# Fitting a helical minibinder to the loops and strands of MsrB

The target is peptide methionine sulfoxide reductase MsrB, an enzyme that repairs oxidized methionine. The site poses a mixed chemical problem: aromatic rings and a methionine lie among arginines and exposed loop backbone. A binder must cover the oily surfaces while accommodating the polar groups between them.

Target sequence: MSNTKPSERDLKSRLTDEQFQVTQQKGTERAFTGKYVDHKADGTYRCVCCDAELFSSTHKYDSGSGWPSFWLPLAGEAVRTVRDESHGMVRDEVVCSACGAHLGHVFPDGPEPTGLRYCINSASLDFAGDD

Starting 70-residue minibinder: QLKIDFEKALKSFKNAEELLNFMAEAGVIPNFLEAFKKDEKKFKELIEKNLPKEDAEKMIKFLKEKKKQQ

A model of the two together, with the target as the first chain:
Amino acid sequence: MSNTKPSERDLKSRLTDEQFQVTQQKGTERAFTGKYVDHKADGTYRCVCCDAELFSSTHKYDSGSGWPSFWLPLAGEAVRTVRDESHGMVRDEVVCSACGAHLGHVFPDGPEPTGLRYCINSASLDFAGDD
Amino acid sequence: QLKIDFEKALKSFKNAEELLNFMAEAGVIPNFLEAFKKDEKKFKELIEKNLPKEDAEKMIKFLKEKKKQQ
């Protein structure tokens, strides 16, 4: 008897190529191209892979970076950080705690109260409005 | 206070777009991709304004080399 986790094949059949490349292959979408960069509606951003709730619109802010930016996740355990030493820079990768999907990175140049900028790919998110 | 090993970073990317996107995500420079595409002189001025001299020179050399390989 085996426990079967959602497969890469299942995600590939459901996700767009960009969503798969970002979430499963640690890609970063092109700045200013994501559908949530300028998105202002009230609601919740969920993991595109597993539907876990990750970020609230109340923590979203305009960073000018070209990616959706949040100063806090929805809950402390919604995401985890992983040390990323690729490409000659030490960064903190942000992944979905529930399924491990790559979301983006967190940087210490964000606003009060946390000082953090969760720099998240639109391709990793699916939005659910409060209505 | 992000620290970059520029030699390693430059070797990690196949093209200028990927490098510029990486640098912009990390907040090292603004995203200058449109300047890079449209006006090489203006792009070089922007890079030199936003990076220490040694890093700017390395980046400009890399981008010149990748342009020759197109």

Nothing here is measured in a laboratory; the structures are computed, and each effect is judged from a prediction model's assessment of the interface. Each mutant carries one swap in the binder and is compared with the current lead, initially the starting design.

## Tyrosine in place of Phe13

Phe13, in a binder loop, rests against the target's His87. Tyrosine here is predicted to be very harmful. The model cannot place the mutant reliably, though one possibility is that the added hydroxyl finds neither room nor a partner.

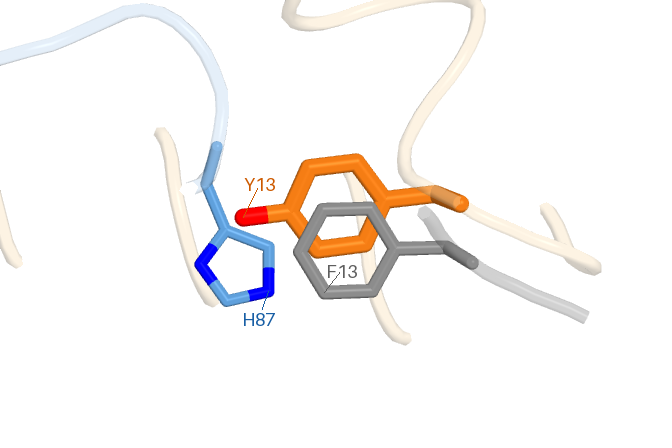
Tyrosine in place of Phe13 near the target's His87, with the old side chain gray, the new one orange and target residues blue. These views use one predicted model apiece and draw its polar contacts as dashes; only those that persist from model to model count as bonds in the text.

## Isoleucine in place of Met59

Met59, in the binder's fifth helix, has no consistent contact with the target. The swap is predicted to be harmless but brings no gain, so methionine stays. Isoleucine makes no steady contact either, and one hydrophobic residue probably serves as well as the other.

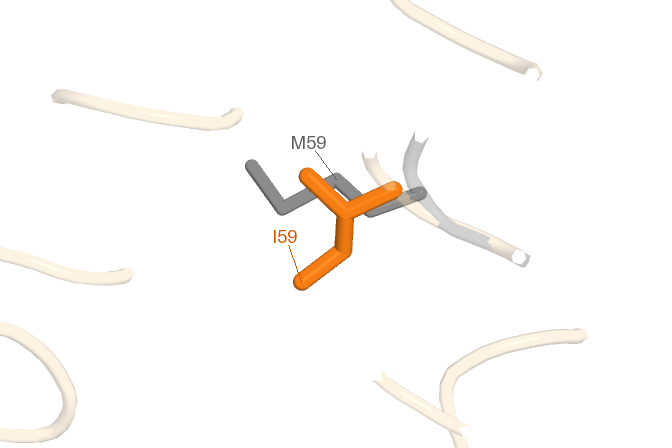
Isoleucine in place of Met59, with no target residue near enough to draw.

## Threonine in place of Ser12

Ser12, in the binder's first helix, lies against the target's His87. Threonine is predicted to weaken binding greatly. No dependable pose emerges; the extra methyl group may crowd the contact or suit the helix less well.

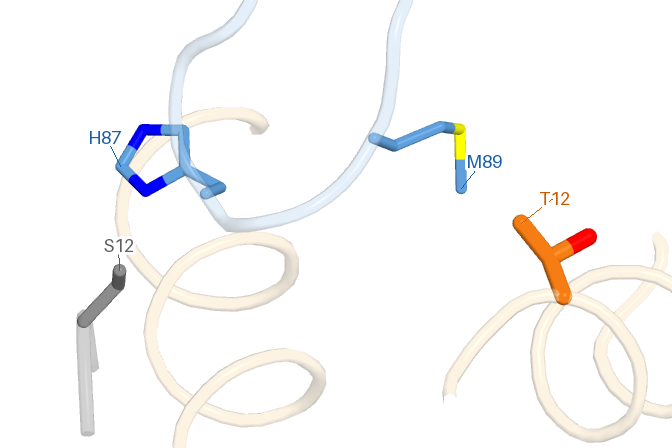
Threonine in place of Ser12, overlaid on the earlier design's pose, with the target's His87 and Met89.

## Phenylalanine in place of Ala26

From the binder's second helix, Ala26 touches the target's Met89 and Phe107. The mutant is a far poorer predicted binder, and its placement is uncertain. Hydrophobic neighbors might welcome a ring, but a space filled by a methyl group probably cannot hold one.

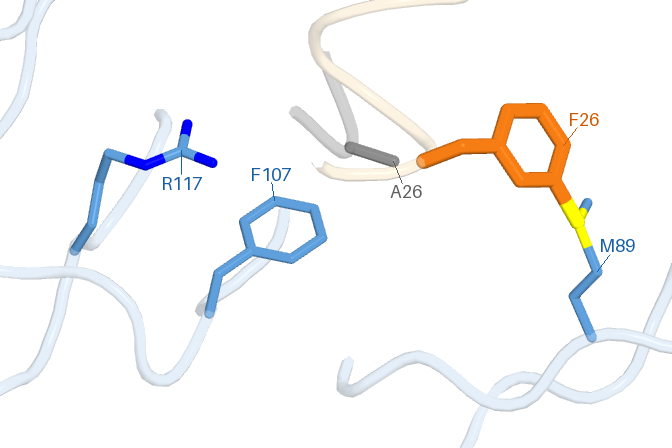
Phenylalanine in place of Ala26, with the target's Met89, Phe107 and Arg117.

## Glutamate in place of Ala9

Ala9, in the binder's first helix, only grazes the target's His87 and Gly88. Glutamate is predicted to be harmful. The model settles on no clear pose, perhaps because a long, charged side chain fits badly so near the target's backbone.

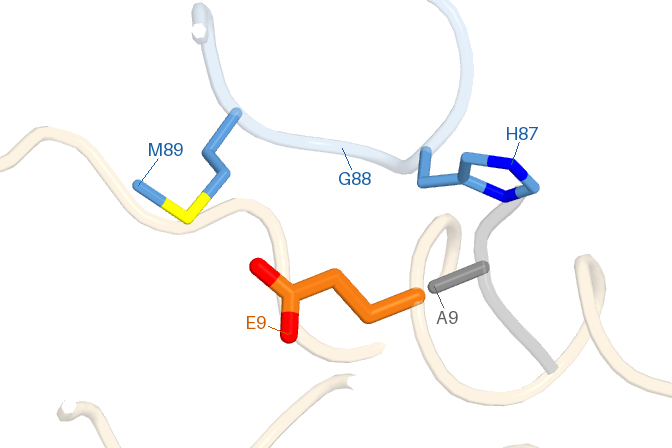
Glutamate in place of Ala9, with the target's His87, Gly88 and Met89.

## Serine in place of Ala9

This swap adds a hydroxyl to the same alanine at the edge of the target's His87 and Gly88. It is predicted to strengthen binding greatly, and the mutant becomes the current lead.

Ser9 forms a hydrogen bond to the backbone of the target's His87. Elsewhere, the binder's Val28 gains contact with the target's Met89, while binder residues Ile4 and Leu2 lose touch with the target's Met89 and Phe107, respectively. The likely advantage is a polar group small enough to fit against the loop and hold it, though the shifted packing may contribute.

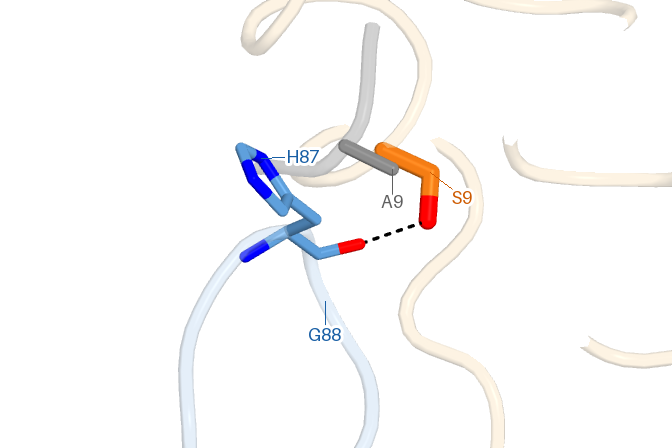
Serine in place of Ala9, with the target's His87 and Gly88.

## Methionine in place of Leu2

In the current lead, now carrying Ser9, Leu2 sits in the binder's opening loop against the target's Met89. Methionine is predicted to be very harmful. It reaches the target's Phe107 as well as Met89, but the binder's Glu25 loses its packing against the target's His105, and Val28 leaves the target's Met89. The added reach seems to come at the expense of the surrounding fit.

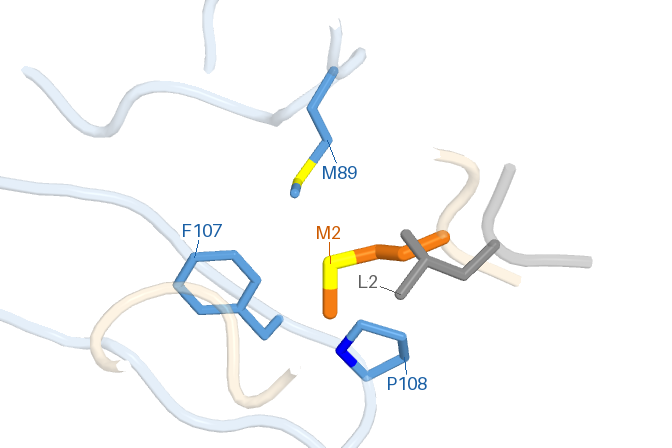
Methionine in place of Leu2, with the target's Met89, Phe107 and Pro108.

## Alanine in place of Ser12

Alanine removes the hydroxyl from Ser12, which adjoins the target's His87. The result is a much poorer predicted binder. Ala12 still touches that histidine, so the contacts do not explain the loss. Together with the threonine mutant, it suggests that both serine's hydroxyl and its compact shape matter.

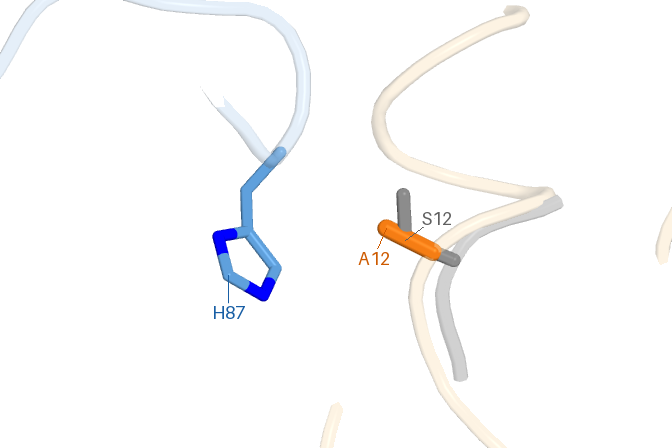
Alanine in place of Ser12, with the target's His87.

## Alanine in place of Lys37

Lys37, in the binder's third helix, lies near the like-charged Arg30 of the target in the starting design, but has no steady target contact in the current lead. Predicted binding weakens sharply with alanine. The mutant has no reliable pose, and the contacts offer no explanation; the lysine may serve the binder's own structure.

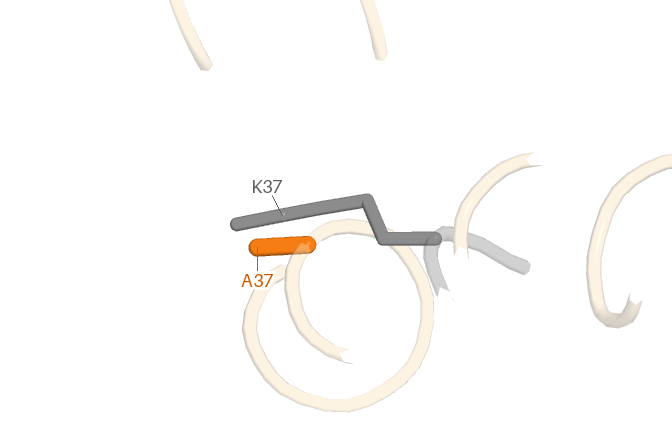
Alanine in place of Lys37, with no target residue close enough to show.

## Asparagine in place of Phe13

A small amide replaces the binder's ring that leans on the target's His87. This swap is predicted to be harmful. Asn13 only brushes the histidine. Since tyrosine also fares badly, the position appears to suit a broad, wholly nonpolar side chain.

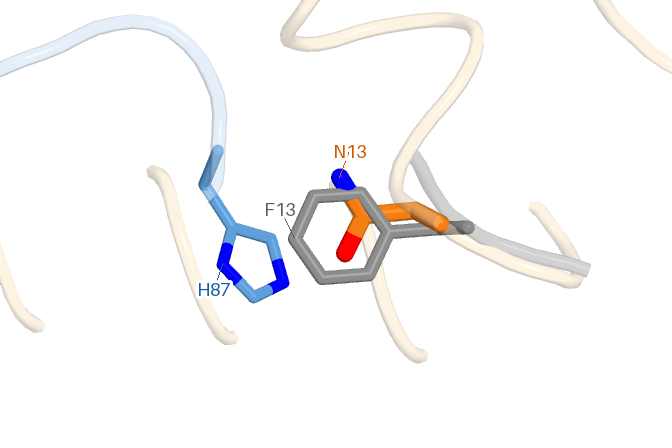
Asparagine in place of Phe13, with the target's His87.

## Phenylalanine in place of Leu2

The binder's Leu2 covers part of the target's Met89. Phenylalanine makes a far poorer predicted binder, which the model cannot position with confidence. Given the methionine result, leucine's branched shape probably counts for more than hydrophobicity alone.

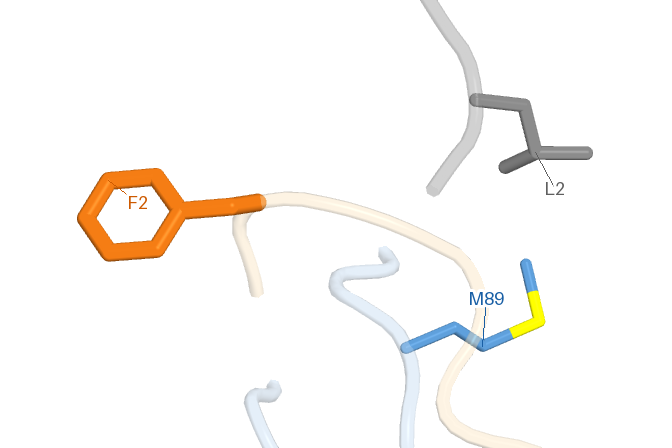
Phenylalanine in place of Leu2, overlaid on the earlier design's pose, with the target's Met89.

## Tyrosine in place of Ala26

The binder's Ala26 nestles against the target's Met89 and Phe107. Tyrosine is predicted to weaken binding severely. As with phenylalanine, no trustworthy pose results, which points to ring bulk as the shared problem.

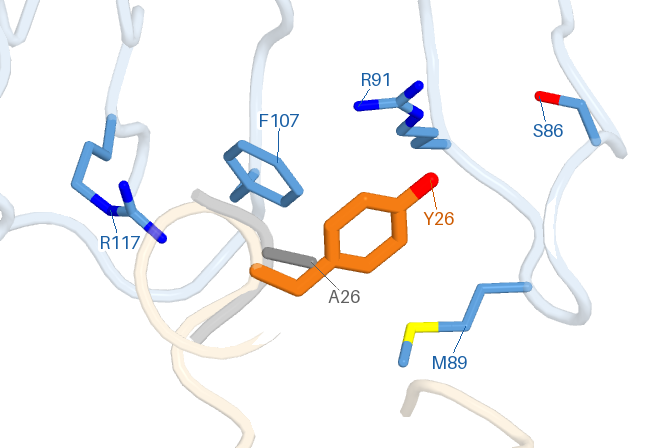
Tyrosine in place of Ala26, with the target's Ser86, Met89, Arg91, Phe107 and Arg117.

## Tyrosine in place of Phe22

Phe22, in the binder's second helix, meets the target's His87, Met89 and Arg91. The swap is predicted to be very harmful. Yet Tyr22 keeps those contacts and adds a hydrogen bond to the backbone of the target's His87, while the binder's Lys8 gains one to the backbone of the target's Glu85.

These contacts do not account for the outcome. Burying the hydroxyl may cost more than its bond returns, or it may compete with the binder's Ser9 for the same stretch of backbone.

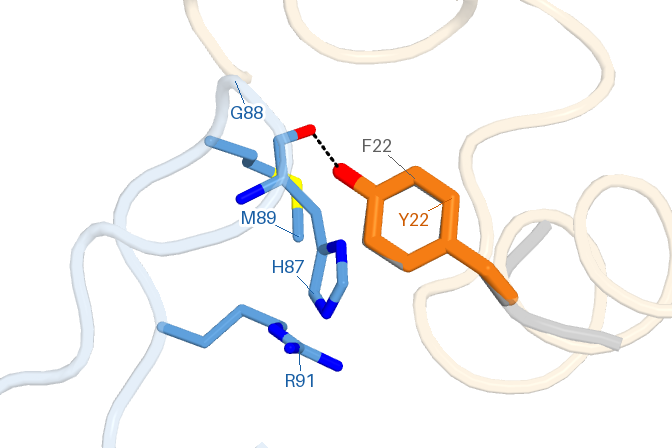
Tyrosine in place of Phe22, with the target's His87, Gly88, Met89 and Arg91.

## Tyrosine in place of Glu17

Glu17, in the binder's second helix, lies along the target's Arg30 and forms a salt bridge with it. With tyrosine, the design is a much poorer predicted binder. The ring still touches the arginine, but the salt bridge is gone. Added bulk or the removal of negative charge could be responsible.

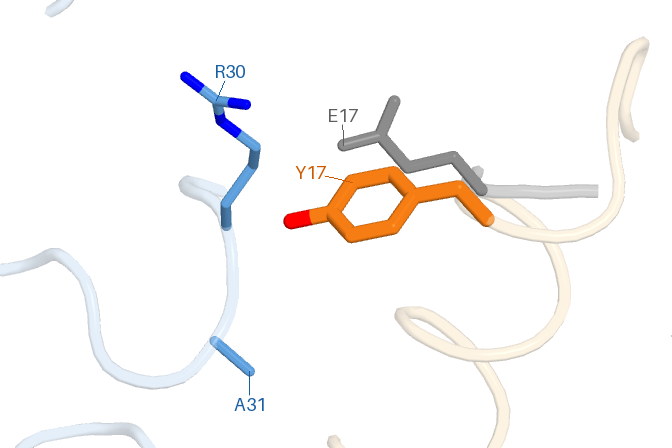
Tyrosine in place of Glu17, with the target's Arg30 and Ala31.

## Leucine in place of Ser12

Leucine puts a larger, oily group where the binder's Ser12 meets the target's His87. A large loss of binding is predicted, and the pose is unresolved. Crowding and the missing hydroxyl are plausible causes, consistent with the threonine and alanine mutants.

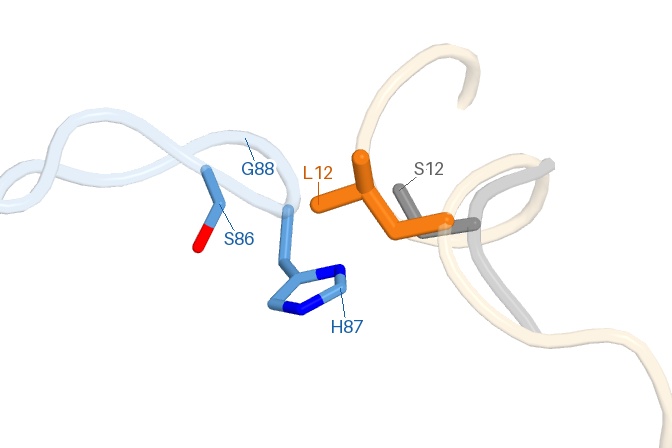
Leucine in place of Ser12, overlaid on the earlier design's pose, with the target's Ser86, His87 and Gly88.

## Aspartate in place of Glu17

Aspartate shortens the binder side chain that forms a salt bridge with the target's Arg30, while keeping its charge. The swap is predicted to be helpful, and this mutant takes over as the current lead.

Asp17 only skims the arginine and forms no salt bridge, so direct contact does not explain the gain. The missing bridge alone is therefore unlikely to explain the tyrosine result. A compact acid may offer looser electrostatic attraction, or stabilize the binder's helix near its start.

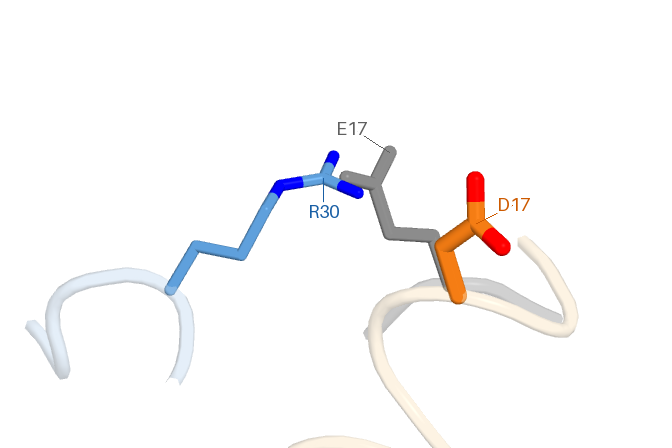
Aspartate in place of Glu17, with the target's Arg30.

## Aspartate in place of Glu25

Glu25, in the binder's second helix, lies against the target's Trp67, His105 and Phe107. It forms a salt bridge with the target's Arg91 and a hydrogen bond with His105, and its backbone bonds to the target's Arg117. Shortening it is predicted to be very harmful. No reliable pose remains, probably because aspartate cannot carry its charge far enough to reach these partners.

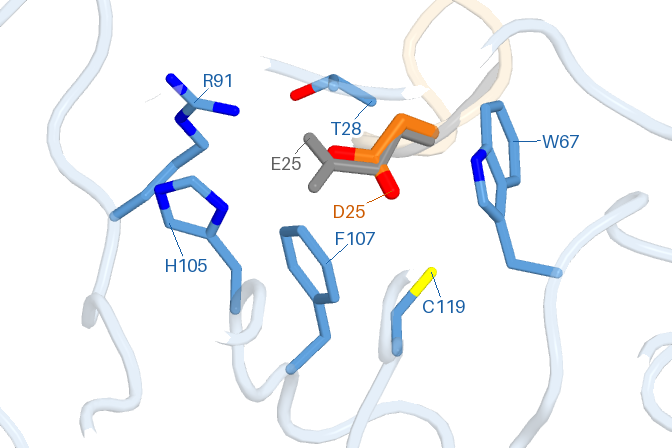
Aspartate in place of Glu25, with the target's Thr28, Trp67, Arg91, His105, Phe107 and Cys119.

## The resulting design

The best design overall carries serine in place of Ala9 and aspartate in place of Glu17. It is a far better predicted binder than the starting design, and its interface is modelled with confidence.

Final sequence: QLKIDFEKSLKSFKNADELLNFMAEAGVIPNFLEAFKKDEKKFKELIEKNLPKEDAEKMIKFLKEKKKQQ

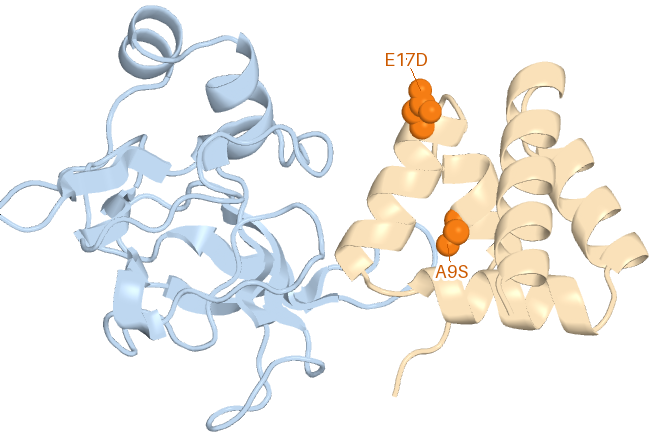
The final complex, with the target pale blue, the binder pale orange and the side chains that differ from the start as orange spheres.

## What this target wants from a binder

The predictions favor a close fit around the target's loop from His87 to Met89. On the binder, that means a small hydrogen-bonding serine at position 9, serine at 12, phenylalanine at 13 and 22, and leucine at 2. Against the target's Met89 and Phe107, they favor a side chain as small as alanine at binder position 26.

The preferred acid depends on the setting: a long glutamate at binder position 25 to reach the target's Arg91 and His105, and a short aspartate at 17 near the target's Arg30. The binder's Asp5 and Asn21 also form hydrogen bonds to the target's backbone, and Ala24 meets the target's Trp67, though these positions are untested.

The predictions argue against rings at binder positions 2, 17 and 26, hydroxyls on the rings at 13 and 22, a long acid at 9, and trimming Lys37 to alanine. Added contacts alone are a poor guide; this site appears to favor polar groups that fit without disturbing the packing around them.